Q: What is the target, and where does the binder sit on it?

A: The target is bacterial peptide deformylase, which removes the formyl group from newly made proteins. The site spans a pocket, neighbouring strands and loops, and a lysine-rich helix. Binding effects here, like the structures behind them, are computed rather than measured.

Q: The target sequence is: MRFLNILEYPDIKLRIKAKPLSSNEVPENIPLIKDLAYTMYKADGVGLAATQVGEDKRIIVIDISRKTDKDKIFSLDEGNILNANKDLIVAINPEIISKEGKTVYEEGCLSIPKFNADIERASEIKVRALDLSGKEIIVEAQGLLGIVFQHEIDHLDGILFIDKASPLKRSLYNAALKKSKVKKQEKDVSYTS

The starting minibinder is: QEKSNKDAEEFALTYLSRELEKLYLLMQRPDISDEQKERIWERYERVNDIYEAARKEFGGVDI

Backbone model:
Amino acid sequence: MRFLNILEYPDIKLRIKAKPLSSNEVPENIPLIKDLAYTMYKADGVGLAATQVGEDKRIIVIDISRKTDKDKIFSLDEGNILNANKDLIVAINPEIISKEGKTVYEEGCLSIPKFNADIERASEIKVRALDLSGKEIIVEAQGLLGIVFQHEIDHLDGILFIDKASPLKRSLYNAALKKSKVKKQEKDVSYTS
Amino acid sequence: QEKSNKDAEEFALTYLSRELEKLYLLMQRPDISDEQKERIWERYERVNDIYEAARKEFGGVDI
Repeated sequence: MRFLNILEYPDIKLRIKAKPLSSNEVPENIPLIKDLAYTMYKADGVGLAATQVGEDKRIIVIDISRKTDKDKIFSLDEGNILNANKDLIVAINPEIISKEGKTVYEEGCLSIPKFNADIERASEIKVRALDLSGKEIIVEAQGLLGIVFQHEIDHLDGILFIDKASPLKRSLYNAALKKSKVKKQEKDVSYTS
Repeated sequence: QEKSNKDAEEFALTYLSRELEKLYLLMQRPDISDEQKERIWERYERVNDIYEAARKEFGGVDI
């Protein structure tokens, strides 16, 4: 079980559209699911999609419990990571089958460091997915859980929340990234002169 | 008391967010020099670091 490399915007690999799994492919992907959960917990995230670590599989992991209990301790050993964390949700082939209402939440993402933006989402959703046994489940999600599901499912389609942010916020971030790259190049040249 | 803490946190984040917007608009003014733009960008980066630290301290999460 290992910490996976989280891809960062504007890496083109974040734009891949993930492929669904058949239910009989779930057992062979348990190691990846453990790595995803471990990576999410170690990075202090509440969600992670497989495409964020360069895997083109429709798998997401979610645990929002630290939002309401900031001192929460997670089980991070390989034998227990998937079954001892009672609020961990593993969703395979997640699909939103209903949306209702609207809400605005200031989102952040492990793949877009230091970027936050108000994003409009459905306030209530139903998600159909496979669980760890390959069995179909339906999750009714609202509040932060509903927001996280929509955010993570977008990742599986190569959609990033920066795409939905205001043009002003997006332009500001892109300008800051370009400026940081220029400063790094100037530092690398200056000590060689 | 819990409500009072939430109001203070919202005020701080709103203040910092407005400061970031002001700095961005200043950088777009046609009457400032490239040196002035550079100084404004440096301030923007410092304010953004403060904003991120405050958001995380006030229970902000990455999704």

How do they meet?

A: The binder's two helices lie against the target helix bearing Leu168, Leu172 and Lys179. Its second helix also passes the target's Glu106, Lys114 and Asn116, and its tail reaches the pocket by Val46, Gly108 and His151. Each trial is compared with the reference, the best design so far, initially this one.

Q: What does the binder replacement Tyr24Phe do?

A: It is predicted to be neutral, so the reference stays. Either ring, on the first helix, rests against the target's Leu168 and Leu172, suggesting that the hydroxyl adds little.

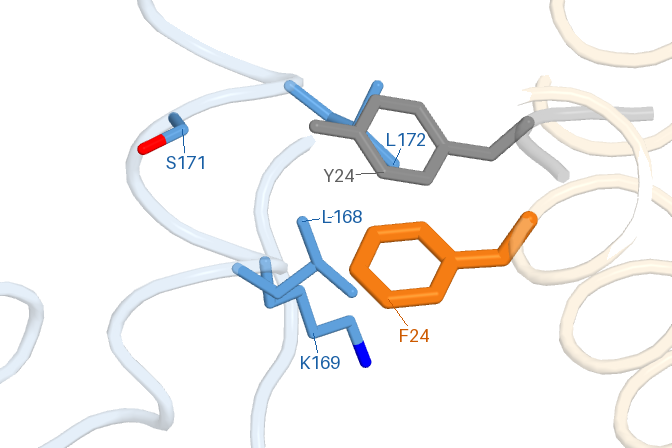
Tyr24Phe near the target's Leu168 and Leu172, with the old side chain gray, the new one orange and target residues blue. These views use one predicted model apiece and draw its polar contacts as dashes; the text follows the consensus of the predictions, so the two can differ.

Q: What about Glu38Arg+Glu45Met+Glu52Arg?

A: This is a poorer predicted binder and is set aside. In the reference, these second-helix glutamates meet target lysines: Glu38 and Glu45 form salt bridges with Lys179 and Lys183, while Glu52 lies against Lys114 and hydrogen-bonds to Asn116. The variant has no reliable pose, but swapping acids for neutral or positive groups plausibly suits this surface badly.

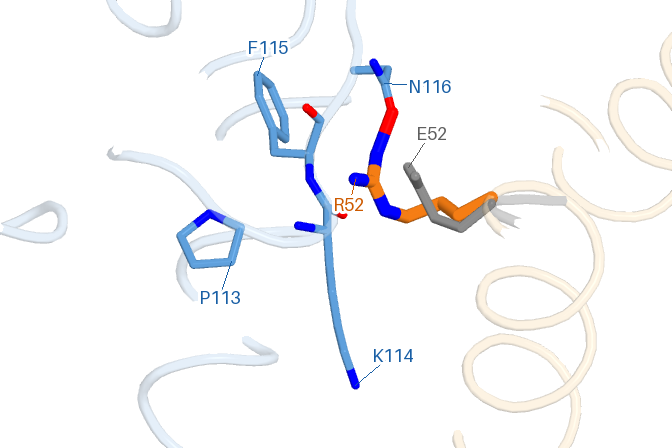
Glu52Arg beside the target's Lys114, Phe115 and Asn116.

Q: And Asp49Trp+Tyr51His+Val61Asp?

A: It comes out behind in the prediction, and its placement is uncertain. The replacements remove a second-helix salt bridge to the target's Lys114, shorten the hydrogen-bond partner of its Glu106, and put a charge where the tail touches its Val46. Any of these could be responsible.

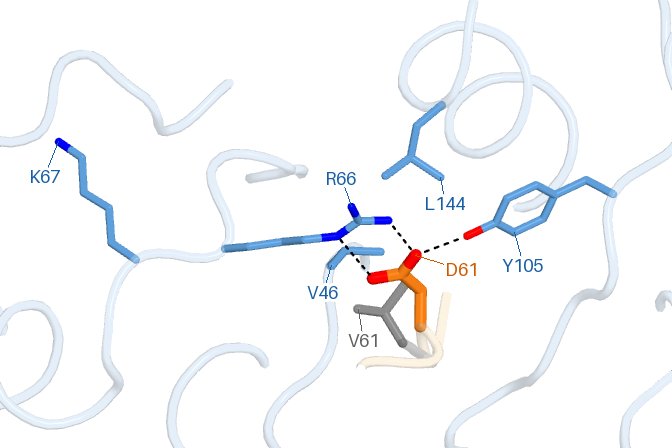
Val61Asp with the target's Val46, Arg66 and Lys67.

Q: How does Tyr24Phe+Tyr51Phe+Arg55Asn fare?

A: The combination is predicted to be deleterious, with no dependable pose. Since Tyr24Phe alone is neutral, suspicion falls on the second helix. Phe51 lacks the hydroxyl that bonds to the target's Glu106, and Asn55 may be too short to replace the arginine's packing and hydrogen bond with Asn116.

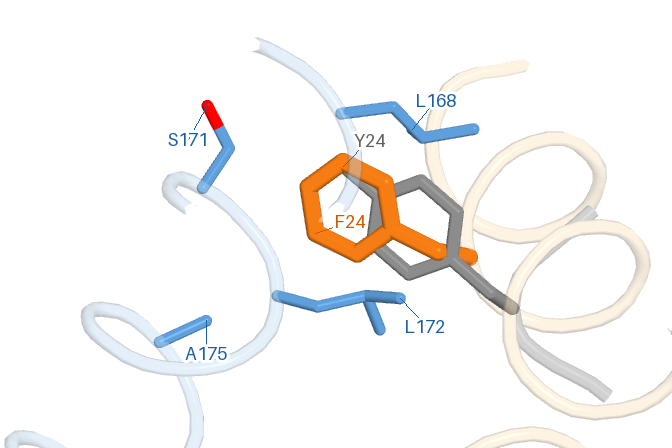
Tyr24Phe among the target's Leu168, Ser171, Leu172 and Ala175.

Q: What follows from Gln28Glu+Arg55Gln+Gly59Leu?

A: The prediction puts it behind the reference, without settling on a pose. The binder's Gln28, on the first helix, only grazes the target's Leu168. Arg55 again gives way to a smaller residue, and Gly59, whose backbone bonds to the target's Lys67, may supply flexibility that leucine denies the tail.

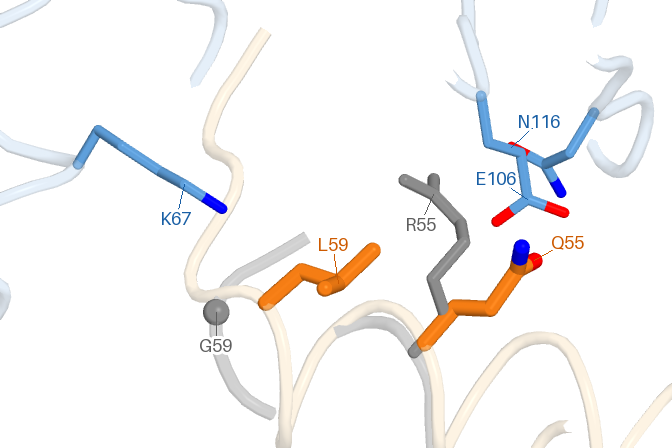
Arg55Gln and Gly59Leu, overlaid on the reference pose, with the target's Lys67, Glu106 and Asn116.

Q: What about Tyr51Phe+Asp62Glu+Ile63Ser?

A: These are predicted to be damaging together, and no clear pose emerges. In the reference tail, Asp62 fits against the target's Gly108, Cys109 and Leu110, and Ile63 against Glu107, Val148 and His151. Their backbones bond to Val46 and Gly108, respectively. Serine probably leaves the pocket underfilled, though the longer acid or lost tyrosine hydroxyl could also matter.

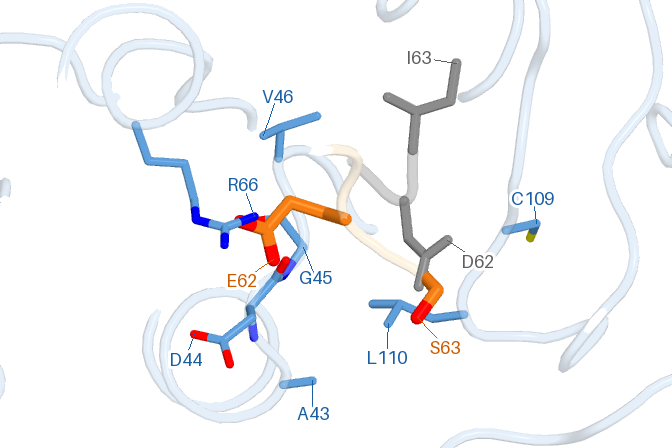
Ile63Ser and Asp62Glu, overlaid on the reference pose, near the target's Val46, Arg66, Cys109 and Leu110.

Q: And Val61Arg?

A: It is predicted to be tolerated, leaving the reference unchanged. This tail residue still touches the target's Val46, and adds contact with Asp44 and a hydrogen bond to the Ser65 backbone. Repulsion from the target's nearby Arg66 may cancel those gains.

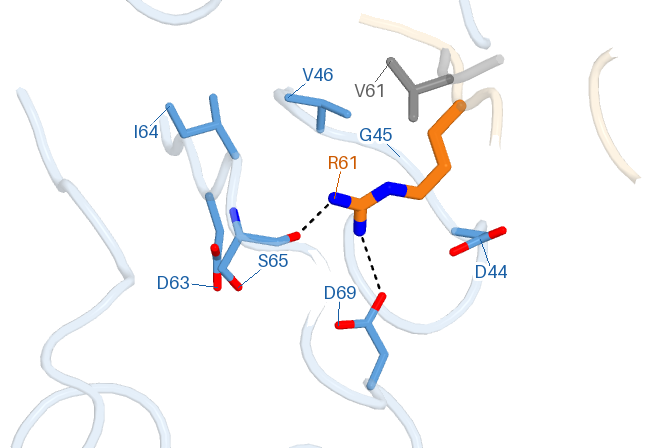
Val61Arg with the target's Asp44, Val46 and Ser65.

Q: How does Tyr24Leu+Glu52Asp+Arg55Met do?

A: It is a poorer predicted binder that cannot be placed with confidence. Leucine removes the ring lying on the target's Leu168 and Leu172, while the other replacements may weaken the second helix's hold on Asn116. Their effects cannot be separated.

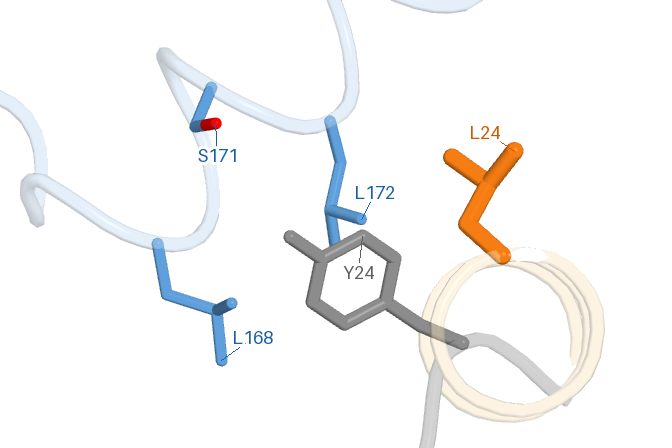
Tyr24Leu beside the target's Leu168, Ser171 and Leu172.

Q: What does Glu38Asp do?

A: The predicted effect is neutral, and it is not carried forward. The shorter acid keeps the salt bridge to the target's Lys179, perhaps because a flexible lysine can reach either length.

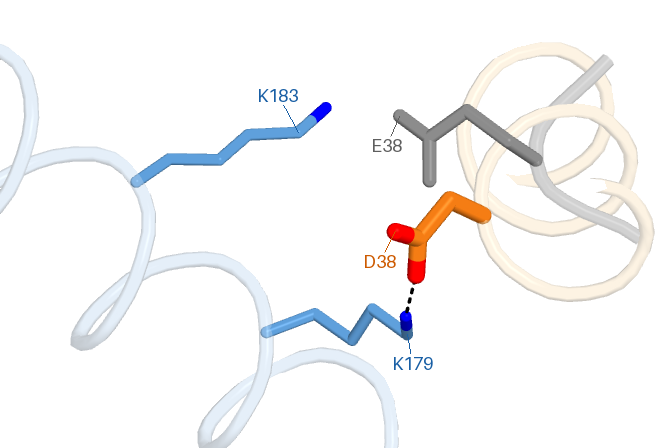
Glu38Asp with the target's Lys179 and Lys183.

Q: What about Tyr51Val+Glu52Arg+Ile63Tyr?

A: This set comes out behind in the prediction, with its pose unresolved. Valine cannot hydrogen-bond to the target's Glu106 through its side chain, arginine brings positive charge toward Lys114, and tyrosine may be too bulky for the pocket. All are possible causes.

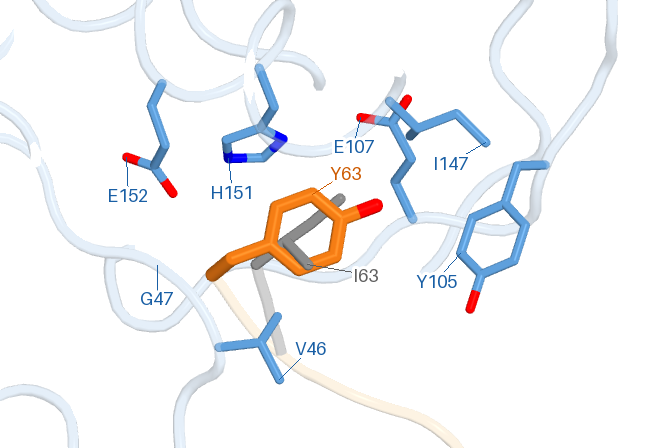
Ile63Tyr among the target's Tyr105, Glu107, Ile147 and His151.

Q: And Ile63Met?

A: It is predicted to be beneficial and becomes the reference. The terminal residue keeps its contacts with the target's Glu107, Val148 and His151 and its backbone bond to Gly108. It now also reaches Tyr105 and Ile147, and its backbone bonds to His151. A longer, flexible, nonpolar chain apparently fills the pocket better, consistent with the setbacks involving small serine and rigid tyrosine.

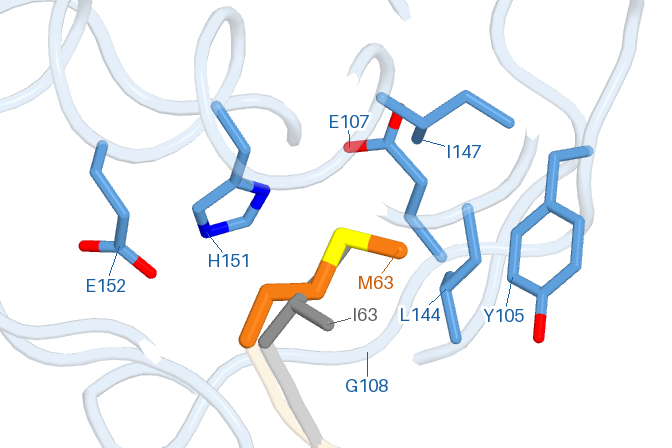
Ile63Met among the target's Tyr105, Glu107, Ile147 and His151.

Q: How does Tyr24Phe+Arg55Phe fare?

A: The pair comes out ahead in the prediction, and both join Met63 in the reference. Phe24 adds the target's Ser171 to its leucine contacts. Phe55 gives up the hydrogen bond to Asn116 but lies across both that residue and Glu106. In the tail, Asp62 gains a bond to the target's Cys109 backbone, while Val61 loses contact with Lys67 and Met63 loses its bond to His151. The earlier neutrality of Tyr24Phe hints that the broad ring at 55 helps, but Arg55Phe is not tested alone.

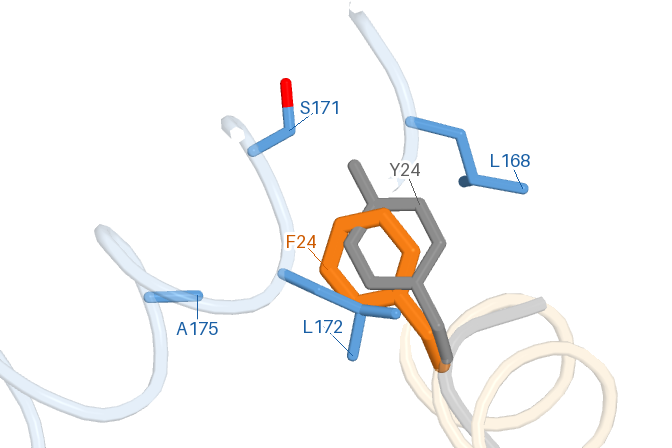
Tyr24Phe with the target's Leu168, Ser171, Leu172 and Ala175.

Q: What follows from Glu10Lys+Tyr44Ile+Tyr51Arg?

A: This is a far better predicted binder, and all three enter the reference. Arg51 turns the tyrosine's hydrogen bond with the target's Glu106 into a salt bridge, despite approaching the like-charged Lys169. On the same helix, Ile44 keeps the contact with Leu172. Lys10, on the first helix, just brushes the target's Asp118, where glutamate has no steady contact.

Elsewhere, the binder's Phe24 gains contact with Ala175 and Trp41 with Leu172, Glu45 loses its bridge to Lys183, and Gly59 switches its backbone bond from Lys67 to Arg66. The new charge pair and closer helix packing could both contribute, so no single replacement earns the credit.

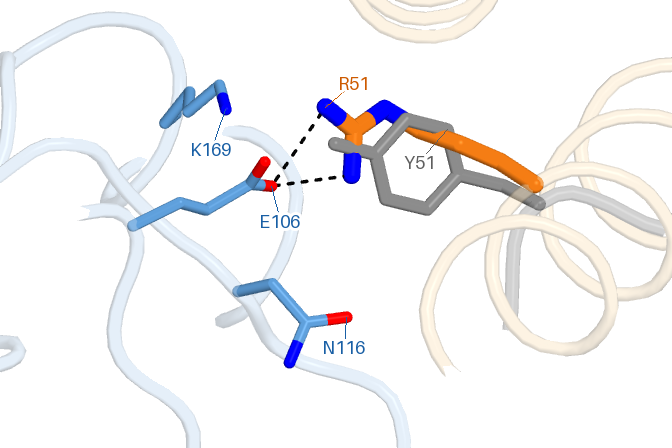
Tyr51Arg with the target's Glu106, Asn116 and Lys169.

Q: What about Glu35Arg+Trp41Phe+Asp62Glu?

A: It is predicted to be deleterious, so the reference stands. Neither residue at 35, on the second helix, makes steady contact. Phe41 still covers the target's Ala175, Ala176 and Lys179 but misses Leu172. Glu62 keeps its hydrogen bonds and Leu110 contact but no longer packs against Gly108 and Cys109, and the binder's Val61 loses a backbone bond to Gly108. The smaller ring, the looser tail or both may explain the result.

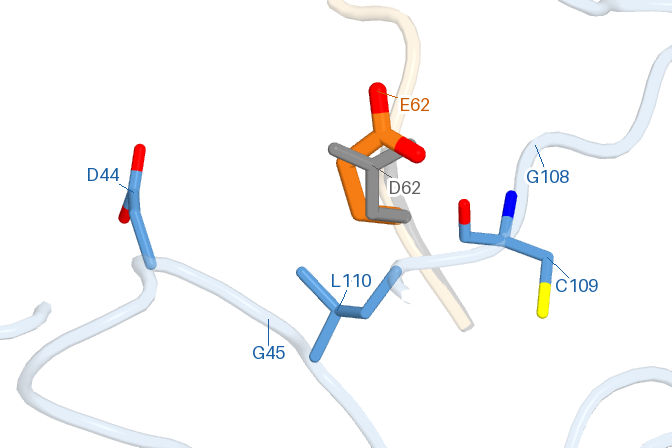
Asp62Glu beside the target's Gly108, Cys109 and Leu110.

Q: And Leu20Lys+Glu52Asp?

A: The pair is predicted to be severely damaging, with no credible pose, and is dropped. In the reference, the first-helix Leu20 only skims the target's Leu172, and Glu52 lightly touches Lys114, Phe115 and Asn116. Such slight contacts do not explain so large a loss. A charge at 20 might disturb the nonpolar patch or the binder's own fold.

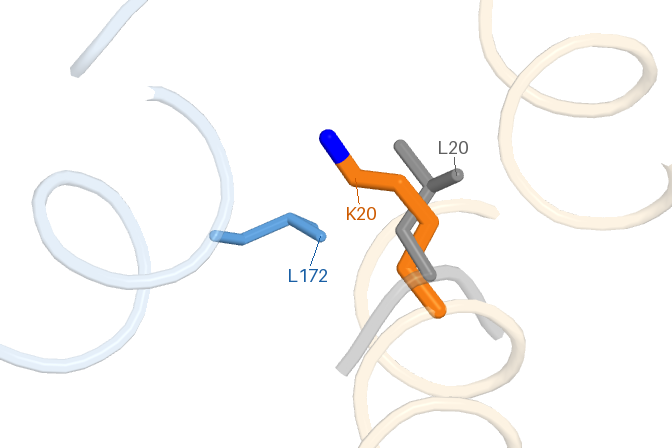
Leu20Lys, overlaid on the reference pose, near the target's Leu172.

Q: Which design is best overall?

A: It carries Glu10Lys+Tyr24Phe+Tyr44Ile+Tyr51Arg+Arg55Phe+Ile63Met and is a far better predicted binder than the start, with a confidently modelled interface. Its sequence is: QEKSNKDAEKFALTYLSRELEKLFLLMQRPDISDEQKERIWERIERVNDIREAAFKEFGGVDM

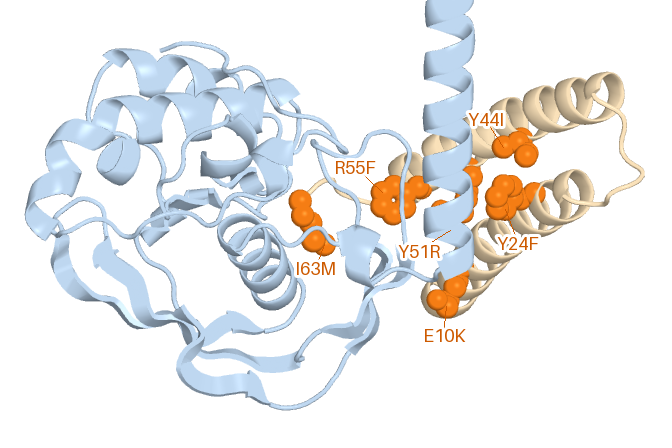
The final complex, with the target pale blue, the binder pale orange and side chains that differ from the start as orange spheres.

Q: What does this target want from a binder?

A: The predictions favor a flexible, nonpolar methionine at binder position 63, beside a short acid at 62, with the tail's backbone bonded to the target's Val46 and Gly108. Against the target helix around Leu172, they favor a ring at 24, tryptophan at 41 and a nonpolar residue such as isoleucine at 44. Near the target's Glu106 and Asn116, the favored design has arginine at 51 and phenylalanine at 55. Its acids at 38 and 49 pair with the target's Lys179 and Lys114, and either acid length serves at 38.

The predictions disfavor designs that strip those acids, alter Glu52 or Gly59, shorten the side chains at 41 or 51, lengthen Asp62, put a charge at 20, or place serine or tyrosine at 63. These cautions all come from combined replacements, so each is less certain than the preference for methionine.